# Tuning an antibody against a DUF7344 domain-containing protein

The target was a DUF7344 domain-containing protein from Natronomonas salina.

Target sequence: MARVDYLDEILHALADQQRRYALYYLQEADDEVDVESLVRQVDAWTTGKPVADLTDDELQPLLVEFRHNHLEALREAGCIEYDERSGVVRYRDPPRILEAVLNVLAPIEHPERN

Starting antibody Fv, numbered sequentially along each chain: VH: QVQLVQSGAEVKKPGASVKVSCKASGYKSKVKYISWVRQAPGQGIEWMGWIDLEDGETNYAQKVQGRVTMTTDRSTSTAYMDLRSLRSDDTAVYYCARLRMVDYYGTLGYLTLSVWGQGTTVTVSS VL: DVVMTQSPLSLPVTLGQPASISCRSSQSLVDSHGFNNLNWFQQRPGQSPRRLIYKAYVLSSGVPDRFSGSGSGTDFTLKISRVEAEDVGFYYCMQGVQFPLTFGGGTKVEIK

Structure prediction before any mutation:
């Protein structure tokens, strides 16, 4: 909630389209999400291609990028937990300002918007 | 992981009542809304209503209004559905499901039933 | 109330072949934010339903990518690119725009 002292980290997390897409997917999840499902959906939204078009070989470098860049930025912003052993991501106690920004942006940019 | 665990099967006579429980548990944030649906043998799925587990607010489907009462036990995160004046056509599997009312900044977005309980068979027969 | 109509009611399929299920609503499922609010559920024999797809296109976590959703407005399709034995069961669409929540009549998928 009161994450004012993390404002720069929150804005950094939001400054990337793939991180915003990941947050939209996580916002909509009921519980923990496996990182593979997350990355496949974000890639599908980013590329405009079906989730099924992403082969396992193409997925691996994307998973590496997510783990080392995007998930870390999201963790530093205080909106996710990531369990590297099990490969699951939890959307947990996100800062209110982060959710407020996402709620303003989603009607404008969410890739499933008609 | 959010799990919804329901009470066991019930056999009732016409005119009786039944109370089905649905306990929400899991790691993530607390479940706020539970919706109840039912599925009669050989028929589709019929929505019965929802309850807010935080404040007990309810919304009932018109077909069952007057016969259904949904309640909550906040201390155990358990929803209850009490259906009275049972008839043979109330024979069904009753499900609770996590209702998500996704709101995009003051505007109701979409509705979904994201996690379902295992179901409770209620048989109403003489 | 929004009326949901599914077809076919019964869909015999051959393992490894594609399958397609249609769902039509009596009114648009596009919400004020432009999202198509259609849900797809799978109910395997003897099991409770599970959500496969929400907002017409988005796979729930853990759902195989051989499932996909398409369509918009009032006409929607669930596709299984290559049917597996575990895909046998009933499939239901549900509109997510207003109460009462309403479901299609279901489609039984079975192996020939």
């Amino acid at each position: 909630m009161a994450r004012v002292d993390y404002l720069d980290e929150i804005l950094h997390a939001l400054a990337d389209q793939q991180r915003r897409y990941a947050l939209y997917y996580l916002q909509e999840a009921d519980d923990e999400v496996d990182v593979e499902s997350l990355v496949r959906q974000v890639d599908a939204w980013t590329t405009g291609k079906p989730v099924a078009d992403l082969t396992d070989d193409e997925l691996q470098p994307l998973l590496v990028e997510f783990r080392h860049n995007h998930l870390e930025a999201l963790r530093e912003a205080g909106c996710i937990e990531y369990d590297e052993r099990s490969g699951v991501v939890r959307y947990r106690d996100p800062p209110r300002i982060l959710e407020a920004v996402l709620n303003v942006l989603a009607p404008i940019e969410h890739p499933e918007r008609n | 992981q959010v799990q919804l665990v329901q009470s066991g099967a019930e056999v009732k006579k016409p005119g009786a009542s039944v109370k089905v429980s649905c306990k929400a548990s899991g790691y993530k944030s607390k479940v706020k809304y539970i919706s109840w649906v039912r599925q009669a043998p050989g028929q589709g799925i019929e929505w019965m209503g929802w309850i807010d587990l935080e404040d007990g607010e309810t919304n009932y489907a018109q077909k069952v209004q007057g016969r259904v009462t949904m309640t909550t036990d906040r201390s155990t995160s358990t929803a209850y559905m009490d259906l009275r004046s049972l008839r043979s056509d109330d024979t069904a599997v009753y499900y609770c499901a996590r209702l998500r009312m996704v709101d995009y900044y003051g505007t109701l977005g979409y509705l979904t039933l994201s996690v379902w309980g295992q179901g409770t068979t209620v048989t109403v027969s003489s | 109330d929004v009326v949901m109509t599914q077809s076919p009611l019964s869909l015999p399929v051959t393992l490894g072949q594609p399958a397609s299920i249609s769902c039509r609503s009596s009114q648009s499922l596009v919400d004020s934010h432009g999202f198509n609010n259609l849900n797809w559920f799978q109910q395997r024999p003897g099991q409770s339903p599970r959500r496969l797809i929400y907002k017409a296109y988005v796979l729930s976590s853990g759902v195989p990518d051989r499932f996909s959703g398409s369509g918009s407005g009032t006409d929607f399709t669930l596709k299984i690119s290559r049917v597996e034995a575990e895909d046998v069961g009933f499939y239901y669409c549900m509109q997510g725009v207003q109460f009462p929540l309403t479901f299609g009549g279901g489609t039984k998928v079975e192996i020939k």

Every structure and binding outcome here was computed, and none was measured.

## 1. Light V58M

The first swap put methionine in place of light Val58, which rested against the target's Tyr25, Trp45 and Glu112. It was predicted to impair binding, so the starting design remained the parent, the best design so far. The mutant could not be placed reliably on the target. Methionine is also hydrophobic, but may have been too long for this spot.

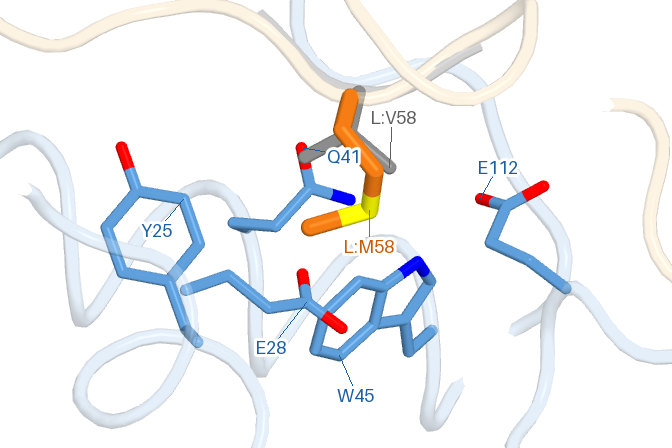
Light V58M on the parent's pose near target Tyr25, Trp45 and Glu112, with the old side chain gray, the new one orange and the target blue. Dashes in these pictures mark polar contacts in a single prediction; the description keeps to bonds found in a majority of the models.

## 2. Heavy V31N and light Y57R

Heavy Val31 had no consistent contact with the target, while light Tyr57 lay against target Glu112. Together, these swaps were predicted to improve binding, and the mutant became the parent.

Heavy Asn31 made no lasting contact at this stage, but light Arg57 kept the packing and added a salt bridge to Glu112. Light Ser61 and Gly62 also gained hydrogen bonds to target Asp34. The charge pairing is a plausible explanation, though neither swap was tested alone.

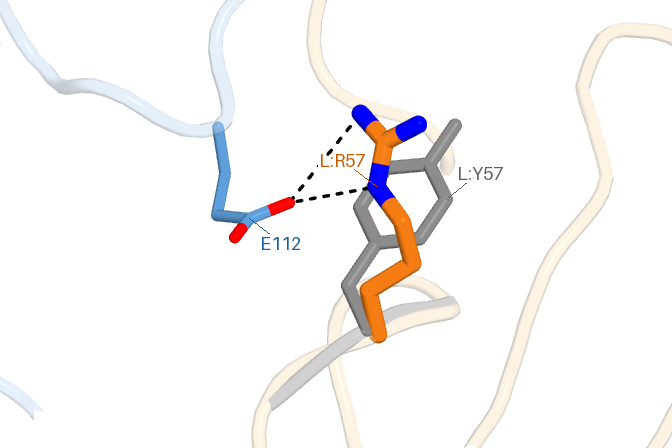
Light Y57R beside target Glu112.

## 3. Heavy K28T

Heavy Lys28 leaned on target Arg92, bringing like charges together. With threonine there, predicted binding improved, and the swap was kept.

Thr28 made no steady contact itself, but neighboring heavy Tyr27 settled against Arg92 and hydrogen-bonded to the backbone of target Tyr91. Relief of charge repulsion probably accounted for the gain.

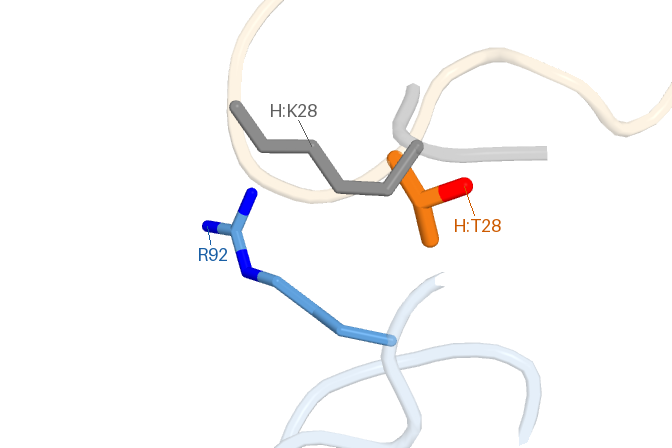
Heavy K28T beside target Arg92.

## 4. Heavy Y104F and S114F

Heavy Tyr104 sat against target Ala106 and Pro107, and heavy Ser114 hydrogen-bonded to target Asp30. Turning both into phenylalanine was predicted to impair binding severely, and the parent stayed.

Phe104 shifted to target Gln27 and Asn103. Phe114 still touched Asp30 but had no hydroxyl to offer it, and heavy Val2 and Tyr27 lost hydrogen bonds too. A bulky nonpolar ring is a poor partner for a carboxylate, although either swap could have done the damage.

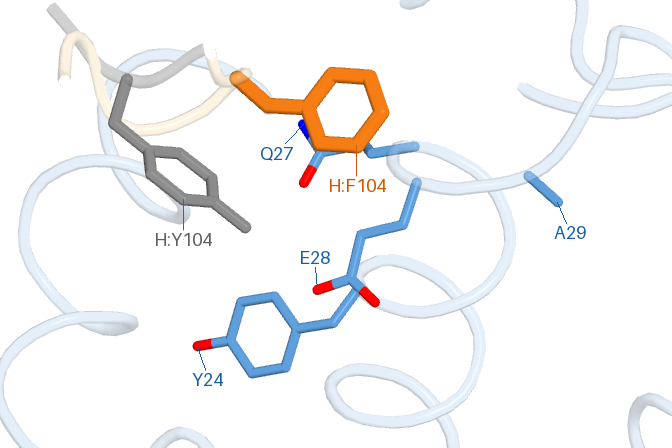
Heavy Y104F near target Tyr24, Gln27 and Glu28, with the parent overlaid on the mutant's pose.

## 5. Heavy Y104H, light F35D and light N36Q

This mutant changed heavy Tyr104, on target Ala106 and Pro107, along with light Phe35, which lay across target His110, Glu112 and Arg113, and light Asn36, which grazed target Asn114. Predicted binding was badly impaired, and the swaps were dropped.

No dependable pose emerged. Aspartate at light 35 would remove a broad ring and put negative charge near Glu112, but its effect could not be separated from the others.

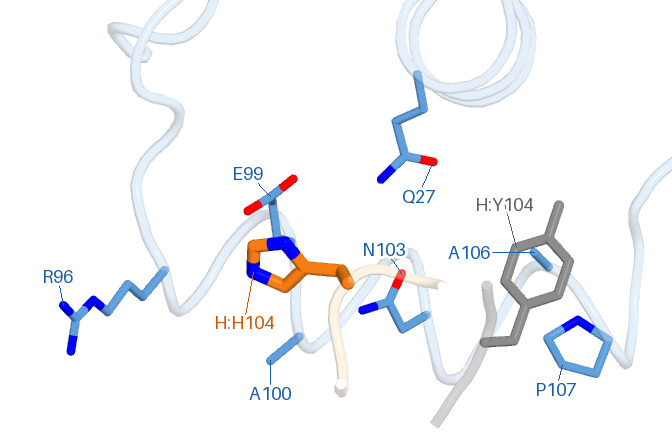
Heavy Y104H on the parent's pose near target Asn103, Ala106 and Pro107.

## 6. Light V58Q

Light Val58, now nestled among target Tyr25, Gln41, Trp45 and Glu112, became glutamine. The prediction was a large impairment of binding, so valine stayed.

The mutant's placement was uncertain. Glutamine is long, like methionine, and polar as well, which suggests that this partly aromatic pocket preferred a compact hydrophobic residue.

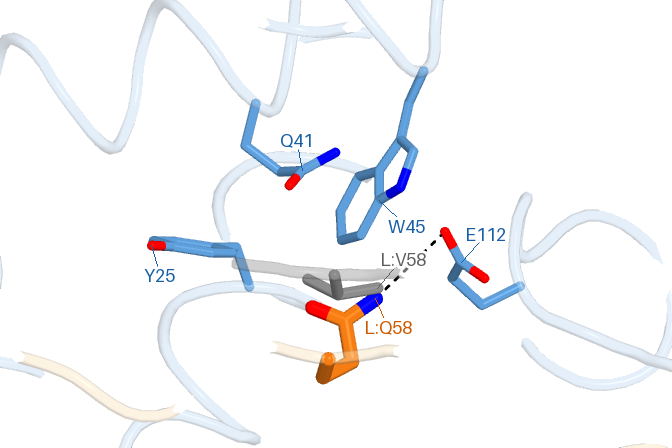
Light V58Q among target Tyr25, Gln41, Trp45 and Glu112.

## 7. Light Y54L

Light Tyr54, a framework residue, both touched and hydrogen-bonded to target Glu28. Leucine in its place was predicted to improve binding and was carried forward.

Leu54 kept the contact without the hydrogen bond. Light Lys55 now also pressed against Glu28, and heavy Lys30 reached target Asp93. The smaller side chain may have let its neighbors fit more closely, outweighing the lost bond.

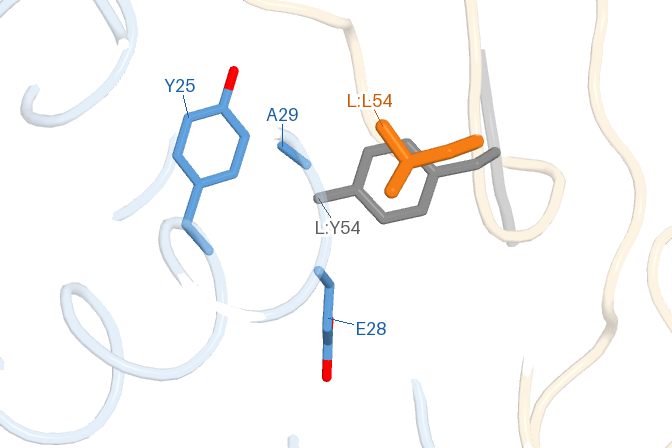
Light Y54L near target Tyr25, Glu28 and Ala29.

## 8. Light H33F

Light His33 only brushed target Pro107 and Arg113. Swapping it for phenylalanine impaired predicted binding, leaving the parent unchanged.

Phe33 did rest on Pro107, and heavy Arg98 drew against target Asp30, while heavy Lys30 lost Asp93. These mixed changes did not clearly explain the result.

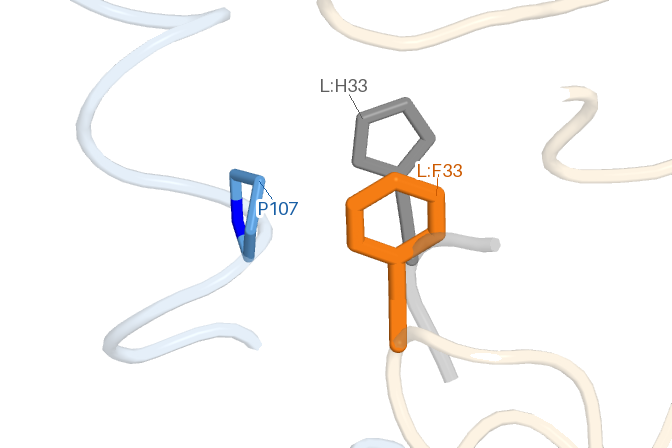
Light H33F beside target Pro107.

## 9. Heavy L99M, Y110E and L113I

These swaps all fell in heavy CDR3, where Leu99 and Leu113 had no regular target contact and Tyr110 skimmed target Glu28. The combination was predicted to improve binding and became the new parent.

Met99 just reached target Asp30, while Glu110 and Ile113 made no steady contact. The gains appeared elsewhere, with heavy Arg100 against Glu28 and light Lys55 against target His110 and Glu112. The swaps may have adjusted how the loop sat, but none could be credited individually.

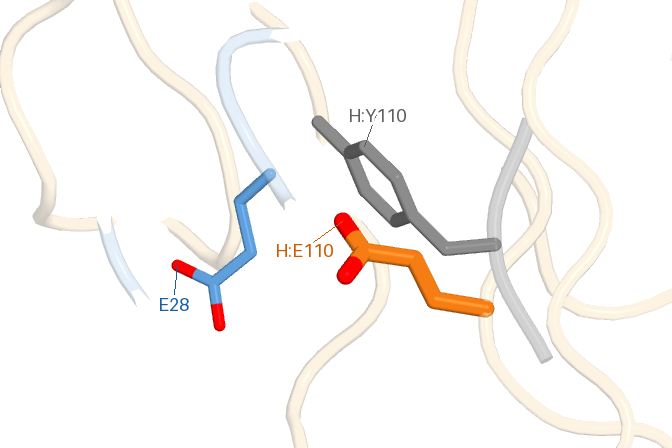
Heavy Y110E near target Glu28.

## 10. Light F35H

Light Phe35, spanning target His110, Glu112 and Arg113, was changed on its own to histidine. Binding was predicted to be heavily impaired, and the swap was discarded.

The antibody no longer had a convincing pose. A smaller, more polar ring apparently could not replace the broad nonpolar face of phenylalanine.

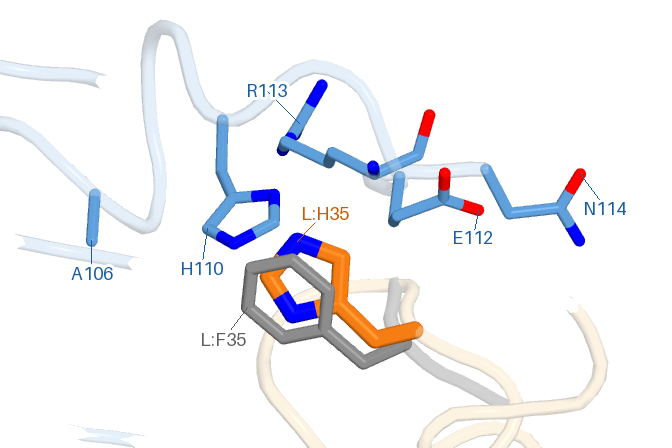
Light F35H on the parent's pose near target His110, Glu112 and Arg113.

## 11. Heavy T28E

Heavy Thr28, in marginal contact with target Arg92, became glutamate. Predicted binding was essentially unchanged, and threonine was retained.

Glu28 on the heavy chain did lie against Arg92 and form a salt bridge. The attraction may have been offset by the cost of shedding water and immobilizing a flexible side chain.

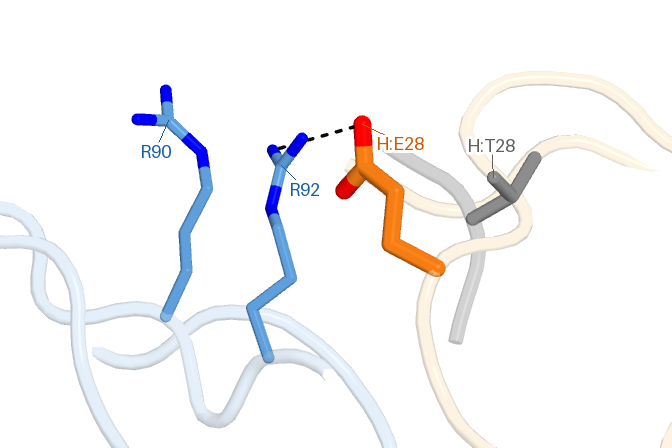
Heavy T28E near target Arg90 and Arg92.

## 12. Light F35L

Here leucine replaced light Phe35 on target His110, Glu112 and Arg113. This swap was predicted to impair binding sharply and was not kept.

The antibody adopted a different pose, with Leu35 against target Glu36 and Ser37. Hydrophobicity alone seemed insufficient, so the size and flatness of phenylalanine probably mattered too.

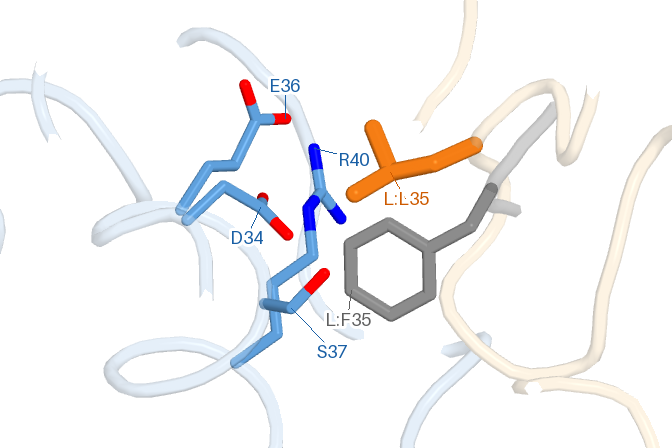
Light F35L near target Glu36 and Ser37, with the parent overlaid on the mutant's pose.

## 13. Heavy T28D

Heavy Thr28, still at the fringe of target Arg92, was swapped for aspartate. The parent held, as the change was predicted to impair binding.

The new residue found no steady partner, and heavy Val115 lost contact with target Asp31. Being shorter than glutamate, aspartate may have brought negative charge near an acidic target loop without a compensating salt bridge.

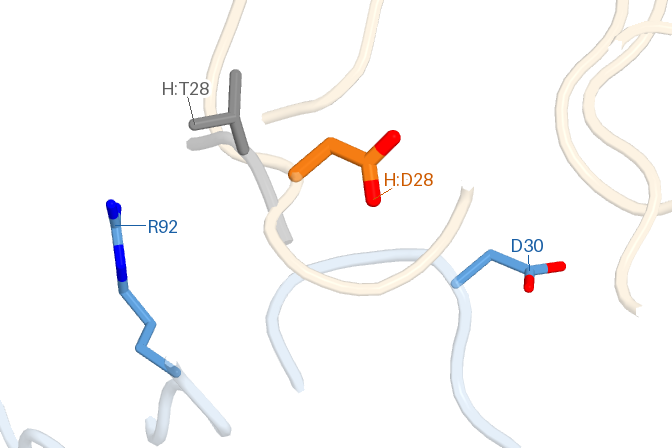
Heavy T28D near target Asp30 and Arg92.

## 14. Heavy Y105R, light F35I and light L54I

Heavy Tyr105 hydrogen-bonded to the backbone of target Ala100 and leaned on target Val104. Light Phe35 covered target His110, Glu112 and Arg113, and light Leu54 touched target Glu28. Replacing all three greatly impaired predicted binding, and the mutant was set aside.

Its pose could not be trusted. Losing Phe35 may have been enough, given the single swaps there, so little could be learned about the other positions.

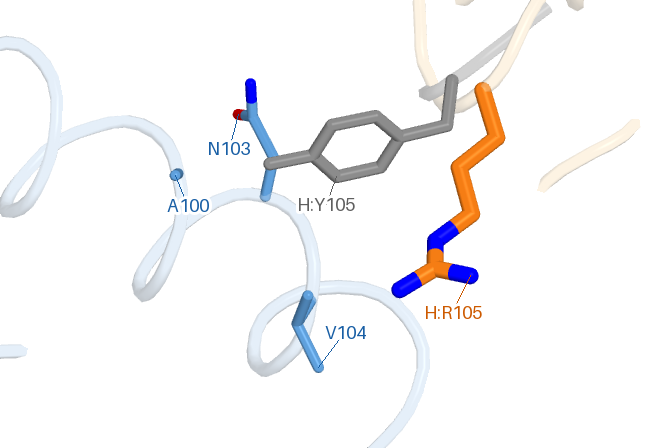
Heavy Y105R on the parent's pose near target Ala100, Asn103 and Val104.

## 15. Heavy S29F, heavy S114T and light S61T

Heavy Ser29 and Ser114 each hydrogen-bonded to target Asp30. Light Ser61 bonded to target Tyr25 and Asp34 and touched target Val33. For these swaps together, a steep impairment of binding was predicted, so the serines stayed.

Thr114 preserved its bond, but Phe29 made no steady contact and light Thr61 only grazed its surroundings. Heavy Asn31, which by now bonded to Asp30 in the parent, also let go. The added bulk probably disrupted closely fitted hydrogen bonds, though no swap was isolated.

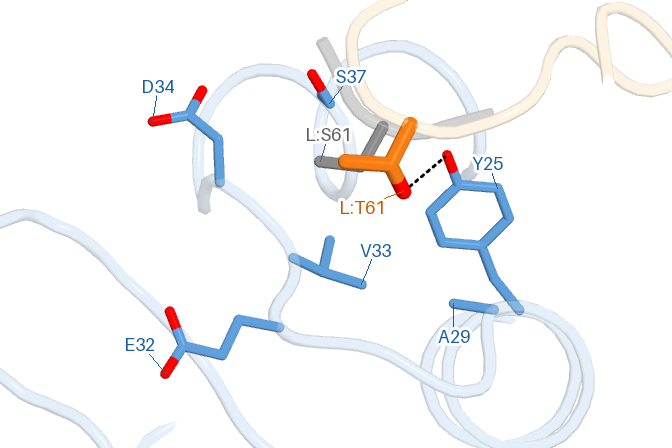
Light S61T near target Tyr25, Val33 and Asp34.

## What this target wants

The best design was mutant 9, carrying heavy K28T, V31N, L99M, Y110E and L113I with light Y54L and Y57R. It had a confidently modelled interface and was predicted to bind far better than the start.

Final sequence: VH: QVQLVQSGAEVKKPGASVKVSCKASGYTSKNKYISWVRQAPGQGIEWMGWIDLEDGETNYAQKVQGRVTMTTDRSTSTAYMDLRSLRSDDTAVYYCARMRMVDYYGTLGELTISVWGQGTTVTVSS VL: DVVMTQSPLSLPVTLGQPASISCRSSQSLVDSHGFNNLNWFQQRPGQSPRRLILKARVLSSGVPDRFSGSGSGTDFTLKISRVEAEDVGFYYCMQGVQFPLTFGGGTKVEIK

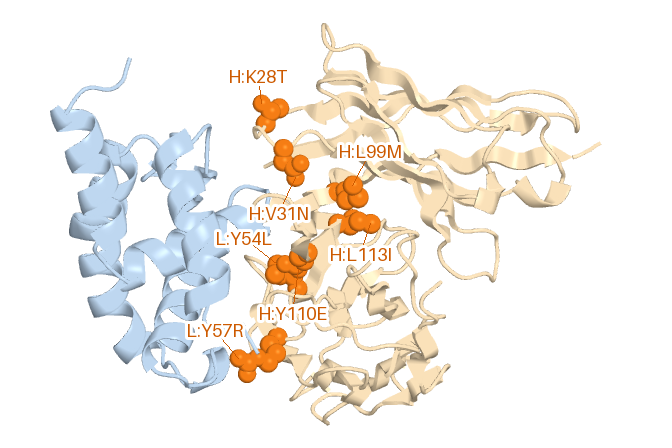
The final complex, with the target pale blue, the antibody pale orange and changed side chains as orange spheres.

The predictions favored polar and basic partners for the target's acidic residues. Heavy Ser29, Asn31, Arg98 and Ser114 surrounded Asp30, light Lys55 and Arg57 paired with Glu28 and Glu112, and light Ser61 bonded to Asp34. Mutants that enlarged these serines fared poorly, though always with several swaps at once.

The clearest shape preferences were phenylalanine at light 35, across target His110, Glu112 and Arg113, and compact valine at light 58, beside target Tyr25 and Trp45. Leucine was favored over tyrosine at light 54, and histidine over phenylalanine at light 33. Heavy Tyr104 and Tyr105 covered the target from Ala100 to Pro107, but were never changed alone.

Near target Arg92, heavy 28 did about equally well with threonine or glutamate. The predictions argued against lysine or aspartate there, against longer side chains at light 58, and against giving up light Phe35.